# Minibinder mutations against RuvC

RuvC is a bacterial endonuclease that resolves Holliday junctions in DNA. The site considered here combines a helical surface and its adjoining loops with a turn between two strands.

Target sequence: MKALGVDPGSVVTGYGVVEGAGQKLTHVTSGFLKVGNRPSFPERLGAIYQGLSKIIREYTPEVMAIESLFFSKNVKSAILLGHARGVAILAGVNAGLEVYEYSPLEIKQSVVGYGRADKGQVQEMIRILLSLRETPESNMADALAVAVCHLNTAGSIARIERKESGYRL

Starting binder, 72 residues: QFRLGPTETPRALFRAAELVRQGLSPEEALRALAAEVRDPEISEAFRRQLRERLGGADFEEKLRDIARLMRQ

Modelled complex:
């Protein structure tokens, strides 16, 4: 199964495609879309949509995995994140992908084995598990982490646990 | 057919990495965890699946890397 993970952001959007077969995890591609240079916010949203649509066409993932929303103290940042996230989901939906969301706790538990892991630990574990030469950039690492979380959860035993805590959107 | 679940695999890697931090070799750590499994076929599948998650031939280096990554 190939899973596309997305870390949406109005300035930088991270993406990662991972293939899972049995216990084997294979890095397919990862990167980020720098859209903060666009002249307007609507054009940033368009660039996110177009960039993700291109990744989906090129690498043909079967599902999109995205981090669930959580409460933010910064209302302006939460609104901007919500717009970027909605556009990312739309790109997946329009391409015929099923879209799944995961909490930060679920992602950390699936990648590192405990929920209080710091960001650097998640990034390093992703490097190790996917055999990357360098620790991935934060946005790429987060996107790869949610993809790995989905691949781990898609197993039959894990789907029983997952059905009660994660949602198909 | 035995398969490690999504929360079992990272927890097993964490436990094996802890044994490596305590002075076991990566191979000794996997054997120690597998020895907790009474059924020998399941015990062998458990070890094999952990190695597969760590890339097979690279498993010792990766498990040592995980052991270094762990917080006390």

The binder's first and third helices meet target Gln23, and the first also reaches Gly113 and Tyr114. Its fourth helix lies along the target stretch from Gln121 to Ser131.

Nothing here is measured in a lab: structures and outcomes alike are computed. Each mutant is made from, and compared with, the working design, meaning the best binder so far.

## Leucine 69 to isoleucine

In the Ile69 mutant, the predicted interaction with the target is strengthened. Leu69, in the fourth helix, packs against target Gln121, Glu124 and Met125. Isoleucine keeps Glu124 and trades the other two for Ile128, a hydrophobic neighbour that may suit its branched shape. This becomes the working design.

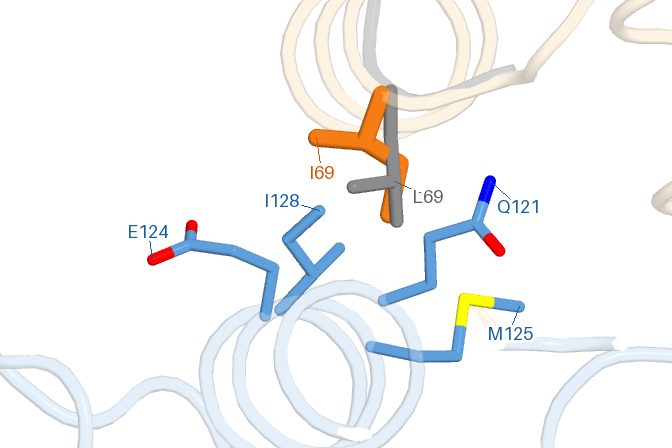
Leucine 69 to isoleucine beside target Gln121, Glu124, Met125 and Ile128, with the old side chain gray, the new one orange and target residues blue. Here and below, any dashes link polar atoms that lie close in one sampled model; the text goes by what most predictions agree on, which may be fewer bonds.

## Arginine 3 to asparagine, proline 10 to threonine

With Asn3 and Thr10 in place, predicted binding is weaker. The loop at position 3 loses its faint contact with target Gly155. In the first helix, proline's packing against target Ser110 gives way to threonine's glancing contacts nearby. The whole pose shifts, and binder Arg53 loses a hydrogen bond to target Gln23. Neither mutation is kept.

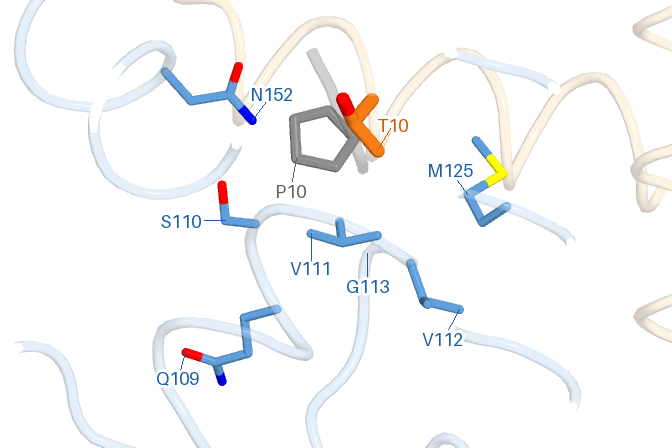
Proline 10 to threonine near target Ser110, Val111, Val112 and Gly113.

## Glycine 5 to tyrosine, lysine 62 to valine

This mutant is predicted to bind far less tightly and is dropped. Gly5 only grazes target Ser156 and Arg159, while Lys62 hydrogen-bonds to target Ser131 and the Ile128 backbone. Valine cannot make those bonds, and tyrosine may crowd the loop, but no reliable bound arrangement emerges to show either effect.

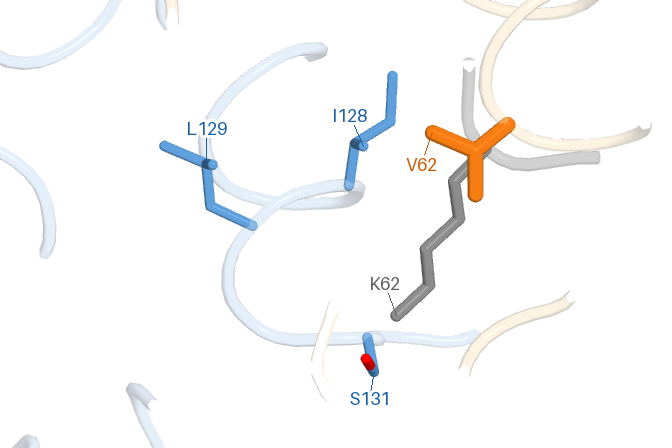
Lysine 62 to valine near target Ile128, Leu129 and Ser131.

## Phenylalanine 14 to leucine, isoleucine 69 to methionine

Computed binding increases with Leu14 and Met69. In the first helix, leucine keeps phenylalanine's contact with target Tyr114 and adds Gly113. Flexible methionine lies along target Gln121, Glu124 and Met125, giving up Ile128. Binder Asp65 also regains the starting design's salt bridge to target Arg127. The credit cannot be divided, and both mutations enter the working design.

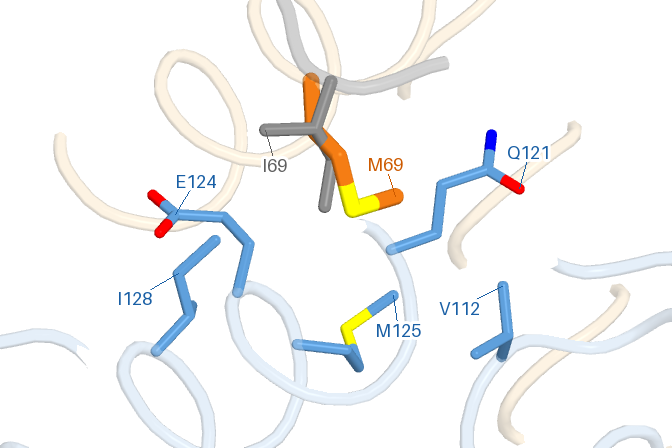
Isoleucine 69 to methionine beside target Gln121, Glu124, Met125 and Ile128.

## Arginine 3 to lysine, arginine 53 to histidine

The Lys3 and His53 mutant is expected to bind much more loosely. Lysine loses Arg3's hydrogen bond to the target Gly155 backbone. In the third helix, Arg53 hydrogen-bonds to target Gln23 and Asn152 while resting against Leu25 and Leu129. Histidine keeps the Gln23 bonds and Leu25, but seems too short for Asn152 and Leu129. Both arginines stay.

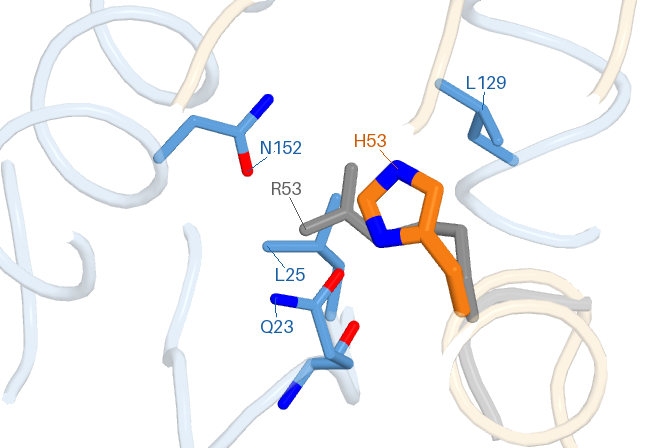
Arginine 53 to histidine among target Gln23, Leu25, Leu129 and Asn152.

## Glutamine 49 to methionine, arginine 53 to tyrosine

In this mutant, the modelled interaction is greatly weakened. Met49 packs against target Gln23, as glutamine does. Tyr53 reaches target Leu25, Leu129 and Asn152 but loses Gln23, and binder Pro6 comes away from Asn152. Like histidine, tyrosine covers only part of arginine's span, which may explain the drop. The pair is discarded.

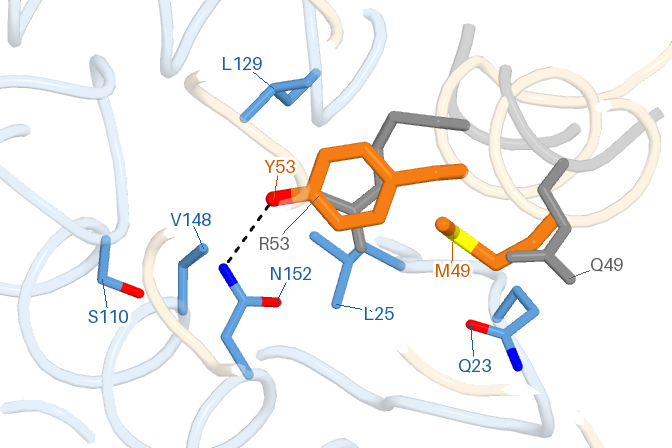
Arginine 53 to tyrosine and glutamine 49 to methionine near target Gln23, Leu25, Leu129 and Asn152.

## Leucine 4 to isoleucine, glutamate 52 to valine

With Ile4 and Val52, predicted binding is about the same. Loop position 4 only brushes the target either way. Valine, in the third helix, preserves glutamate's packing against target Gln23 and Lys24, suggesting that a negative charge is dispensable here. The working design is unchanged.

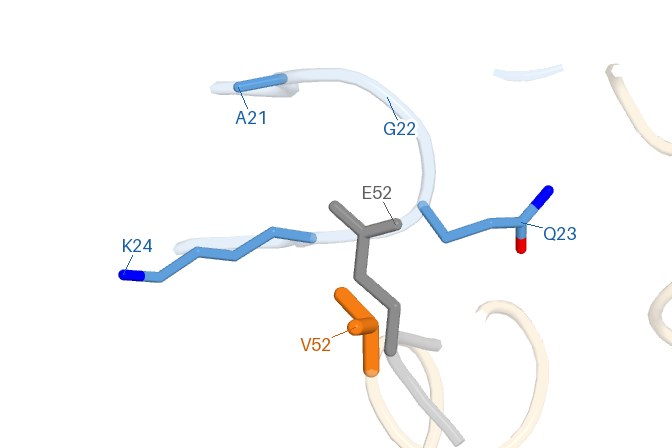
Glutamate 52 to valine beside target Gln23 and Lys24.

## Leucine 4 to isoleucine, leucine 54 to tyrosine

This mutant is predicted to bind far less tightly, with no dependable placement on the target. Leu54, in the third helix, makes only slight contact with target Leu129. Since Ile4 is tolerated in the previous mutant, suspicion falls on tyrosine, whose bulk might disturb the binder's own packing. Neither is kept.

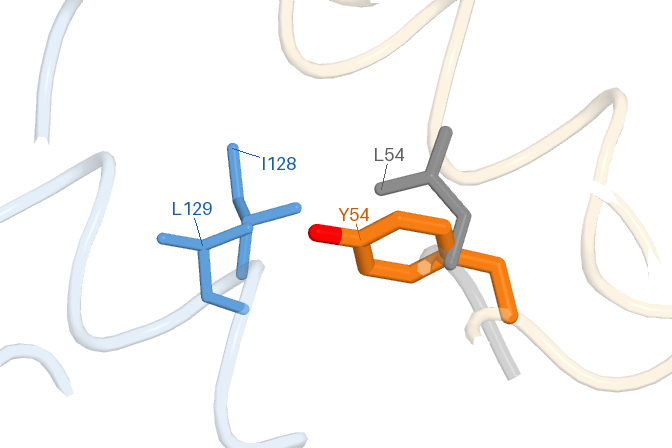
Leucine 54 to tyrosine near target Ile128 and Leu129.

## Leucine 14 to methionine, lysine 62 to histidine

Computed binding shows little change with Met14 and His62. Methionine exchanges target Gly113 and Tyr114 for Val112 and Met125. Histidine still rests against target Ile128 and Ser131 but loses lysine's hydrogen bonds. Those bonds may be dispensable, or the new hydrophobic packing may offset their loss. The working design stands.

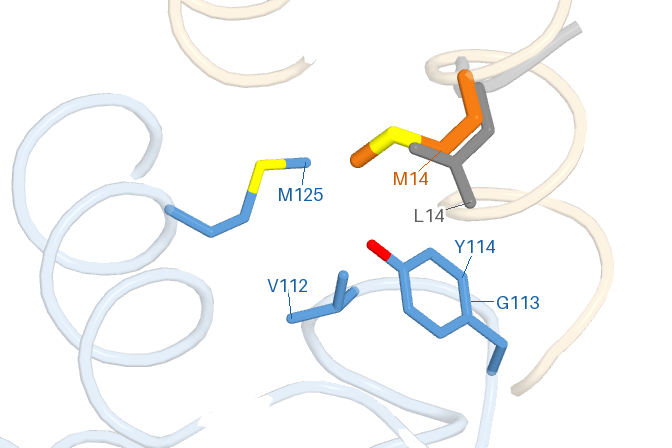
Leucine 14 to methionine among target Val112, Gly113, Tyr114 and Met125.

## Leucine 14 to isoleucine, glutamate 52 to asparagine

The Ile14 and Asn52 mutant is expected to bind more loosely. Isoleucine keeps target Tyr114 but loses Gly113, and asparagine only skims target Gln23 and Lys24. The tolerated Met14 and Val52 both maintain packing, so reduced contact at either position could be responsible. Both mutations are dropped.

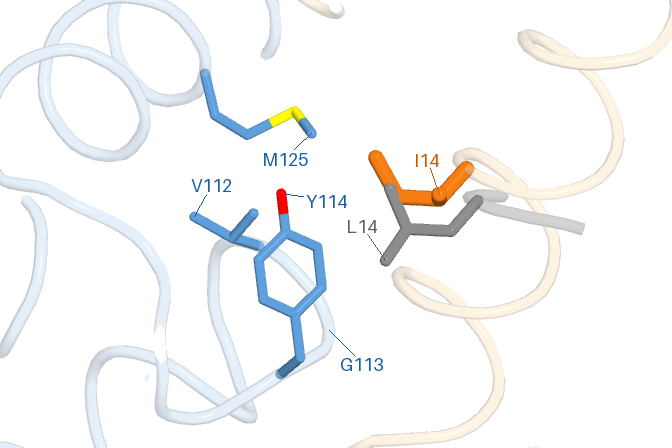
Leucine 14 to isoleucine near target Gly113 and Tyr114.

## Proline 6 to serine, arginine 53 to tryptophan

In this mutant, the predicted interaction is greatly weakened, and no convincing complex forms. Pro6 packs against target Asn152 and Ser156 and probably stiffens its loop, as serine would not. Tryptophan, like the other rings tried at 53, seems unlikely to reproduce arginine's network. Neither is adopted.

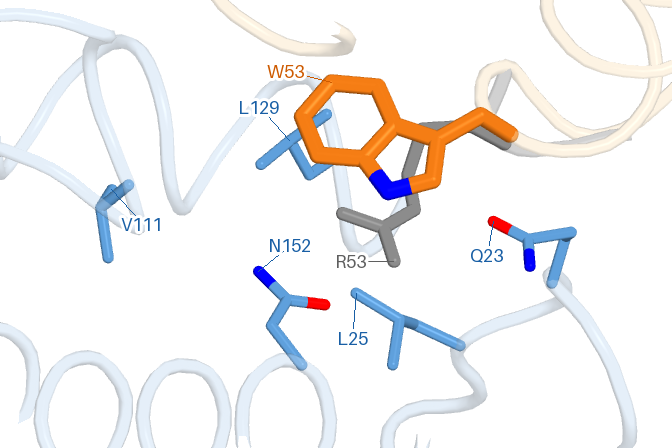
Arginine 53 to tryptophan among target Gln23, Leu25, Leu129 and Asn152.

## Proline 6 to alanine, lysine 62 to methionine

With Ala6 and Met62, predicted binding is far weaker and the binder's position is uncertain. Alanine removes the ring that meets target Asn152 and Ser156, and methionine removes the amine that bonds to the target around Ser131. The His62 mutant manages without those bonds, hinting that proline matters, though its loss is never tested alone. The pair is discarded.

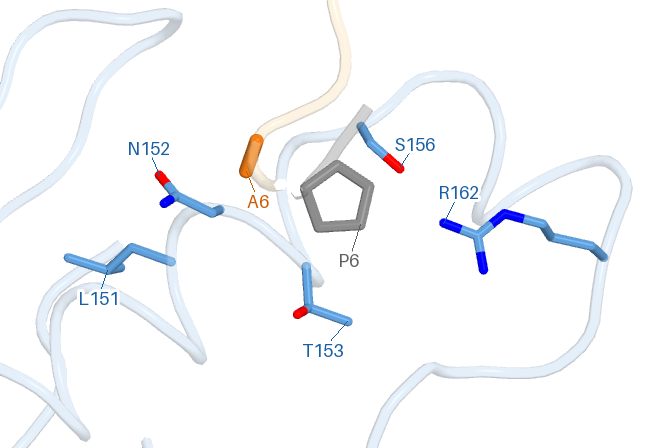
Proline 6 to alanine near target Asn152, Thr153 and Ser156, with the mutant laid onto the earlier design's pose.

## Aspartate 65 to glutamate

The Glu65 mutant is predicted to bind about as tightly as the working design. Both acids, in the fourth helix, form a salt bridge with target Arg127 and pack against Ile128. The longer glutamate also approaches the like charge of target Glu124, with no evident net cost. Aspartate stays.

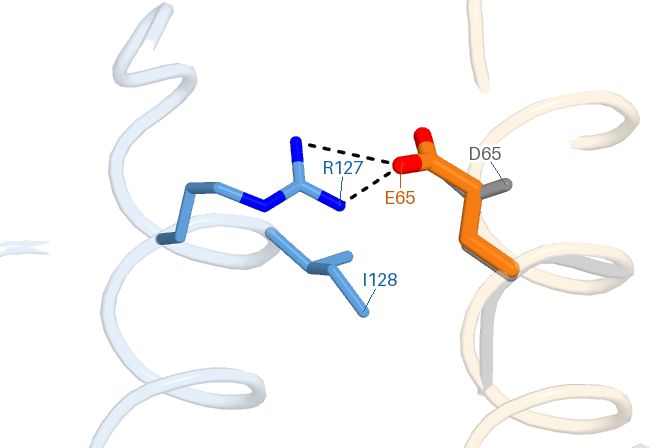
Aspartate 65 to glutamate beside target Arg127 and Ile128.

## Threonine 9 to methionine, proline 26 to alanine

Computed binding increases with Met9 and Ala26. In the first helix, methionine replaces threonine's hydrogen bond to target Gln23 with packing. Binder Gln49 and Glu52 gain hydrogen bonds to Gln23, and binder Arg11 gains one to the target Gly113 backbone. Position 26, in the second helix, has no steady target contact, though it could act through the fold. Both mutations join the working design.

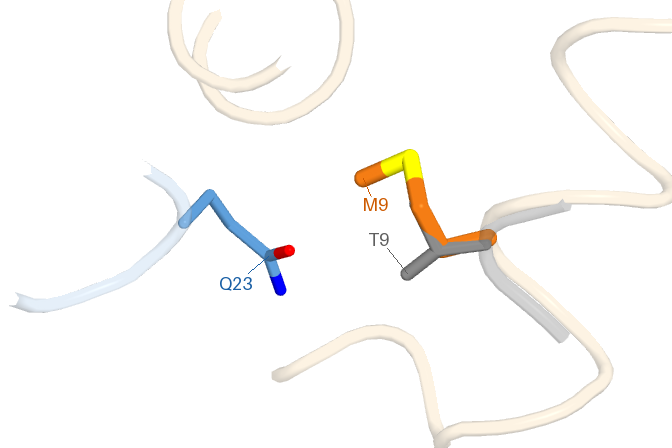
Threonine 9 to methionine beside target Gln23.

## Methionine 9 to valine, arginine 11 to tyrosine

The Val9 and Tyr11 mutant is expected to bind much more loosely. The shorter valine hardly reaches target Gln23, and tyrosine loses arginine's hydrogen bond and packing at target Gly113. The first helix thus loosens at two points, plausibly explaining the drop. Neither mutation is kept.

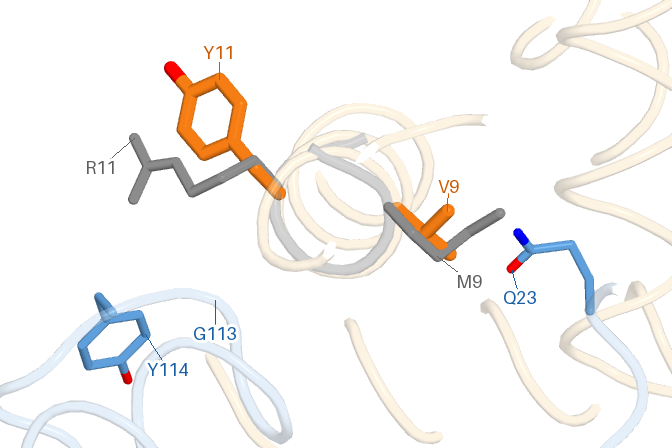
Arginine 11 to tyrosine and methionine 9 to valine near target Gln23, Gly113 and Tyr114.

## Phenylalanine 2 to tyrosine, alanine 35 to serine

In this mutant, the predicted interaction is preserved. Neither position, in the opening loop and second helix respectively, touches the target steadily. Binder Leu4 gains a backbone hydrogen bond to target Gln23, while binder Arg11 loses target Gly113, so that contact may not be essential. The working design is retained.

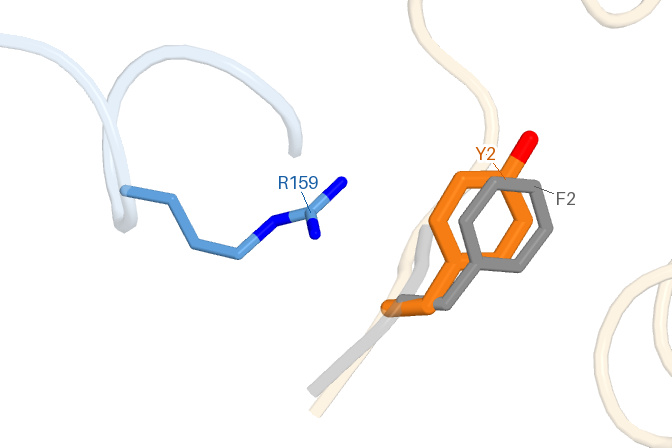
Phenylalanine 2 to tyrosine, shown with target Arg159.

## The resulting design and what RuvC favors

The best design carries Met9, Leu14, Ala26 and Met69. Its interface is modelled with confidence, and its predicted binding is far better than that of the starting binder.

Final sequence: QFRLGPTEMPRALLRAAELVRQGLSAEEALRALAAEVRDPEISEAFRRQLRERLGGADFEEKLRDIARMMRQ

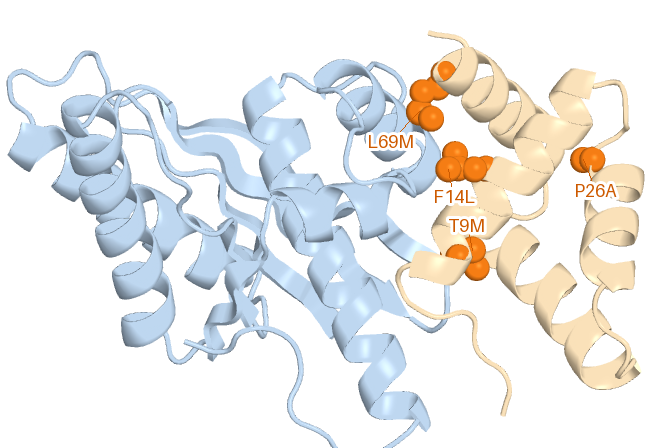
The final complex, with the target pale blue, the binder pale orange and side chains that differ from the start as orange spheres.

The predictions favor a binder that surrounds target Gln23, with a long nonpolar side chain at 9, packing from 49 and 52, and arginine at 53 bridging to target Asn152 across Leu25 and Leu129. On the first helix, they favor Pro10, Arg11 and leucine or methionine at 14, facing the target from Ser110 to Tyr114.

On the fourth helix, they favor hydrophobic Ile66 and Met69 against target Met125, an acid at 65 for target Arg127, and lysine or possibly histidine at 62 against target Ile128 and Ser131.

The predictions argue against rings at 53, replacing Pro6, shortening Met9, and tyrosine at 5, 11 or 54. Each of these cautions comes from paired mutations, so the individual effects remain inferred.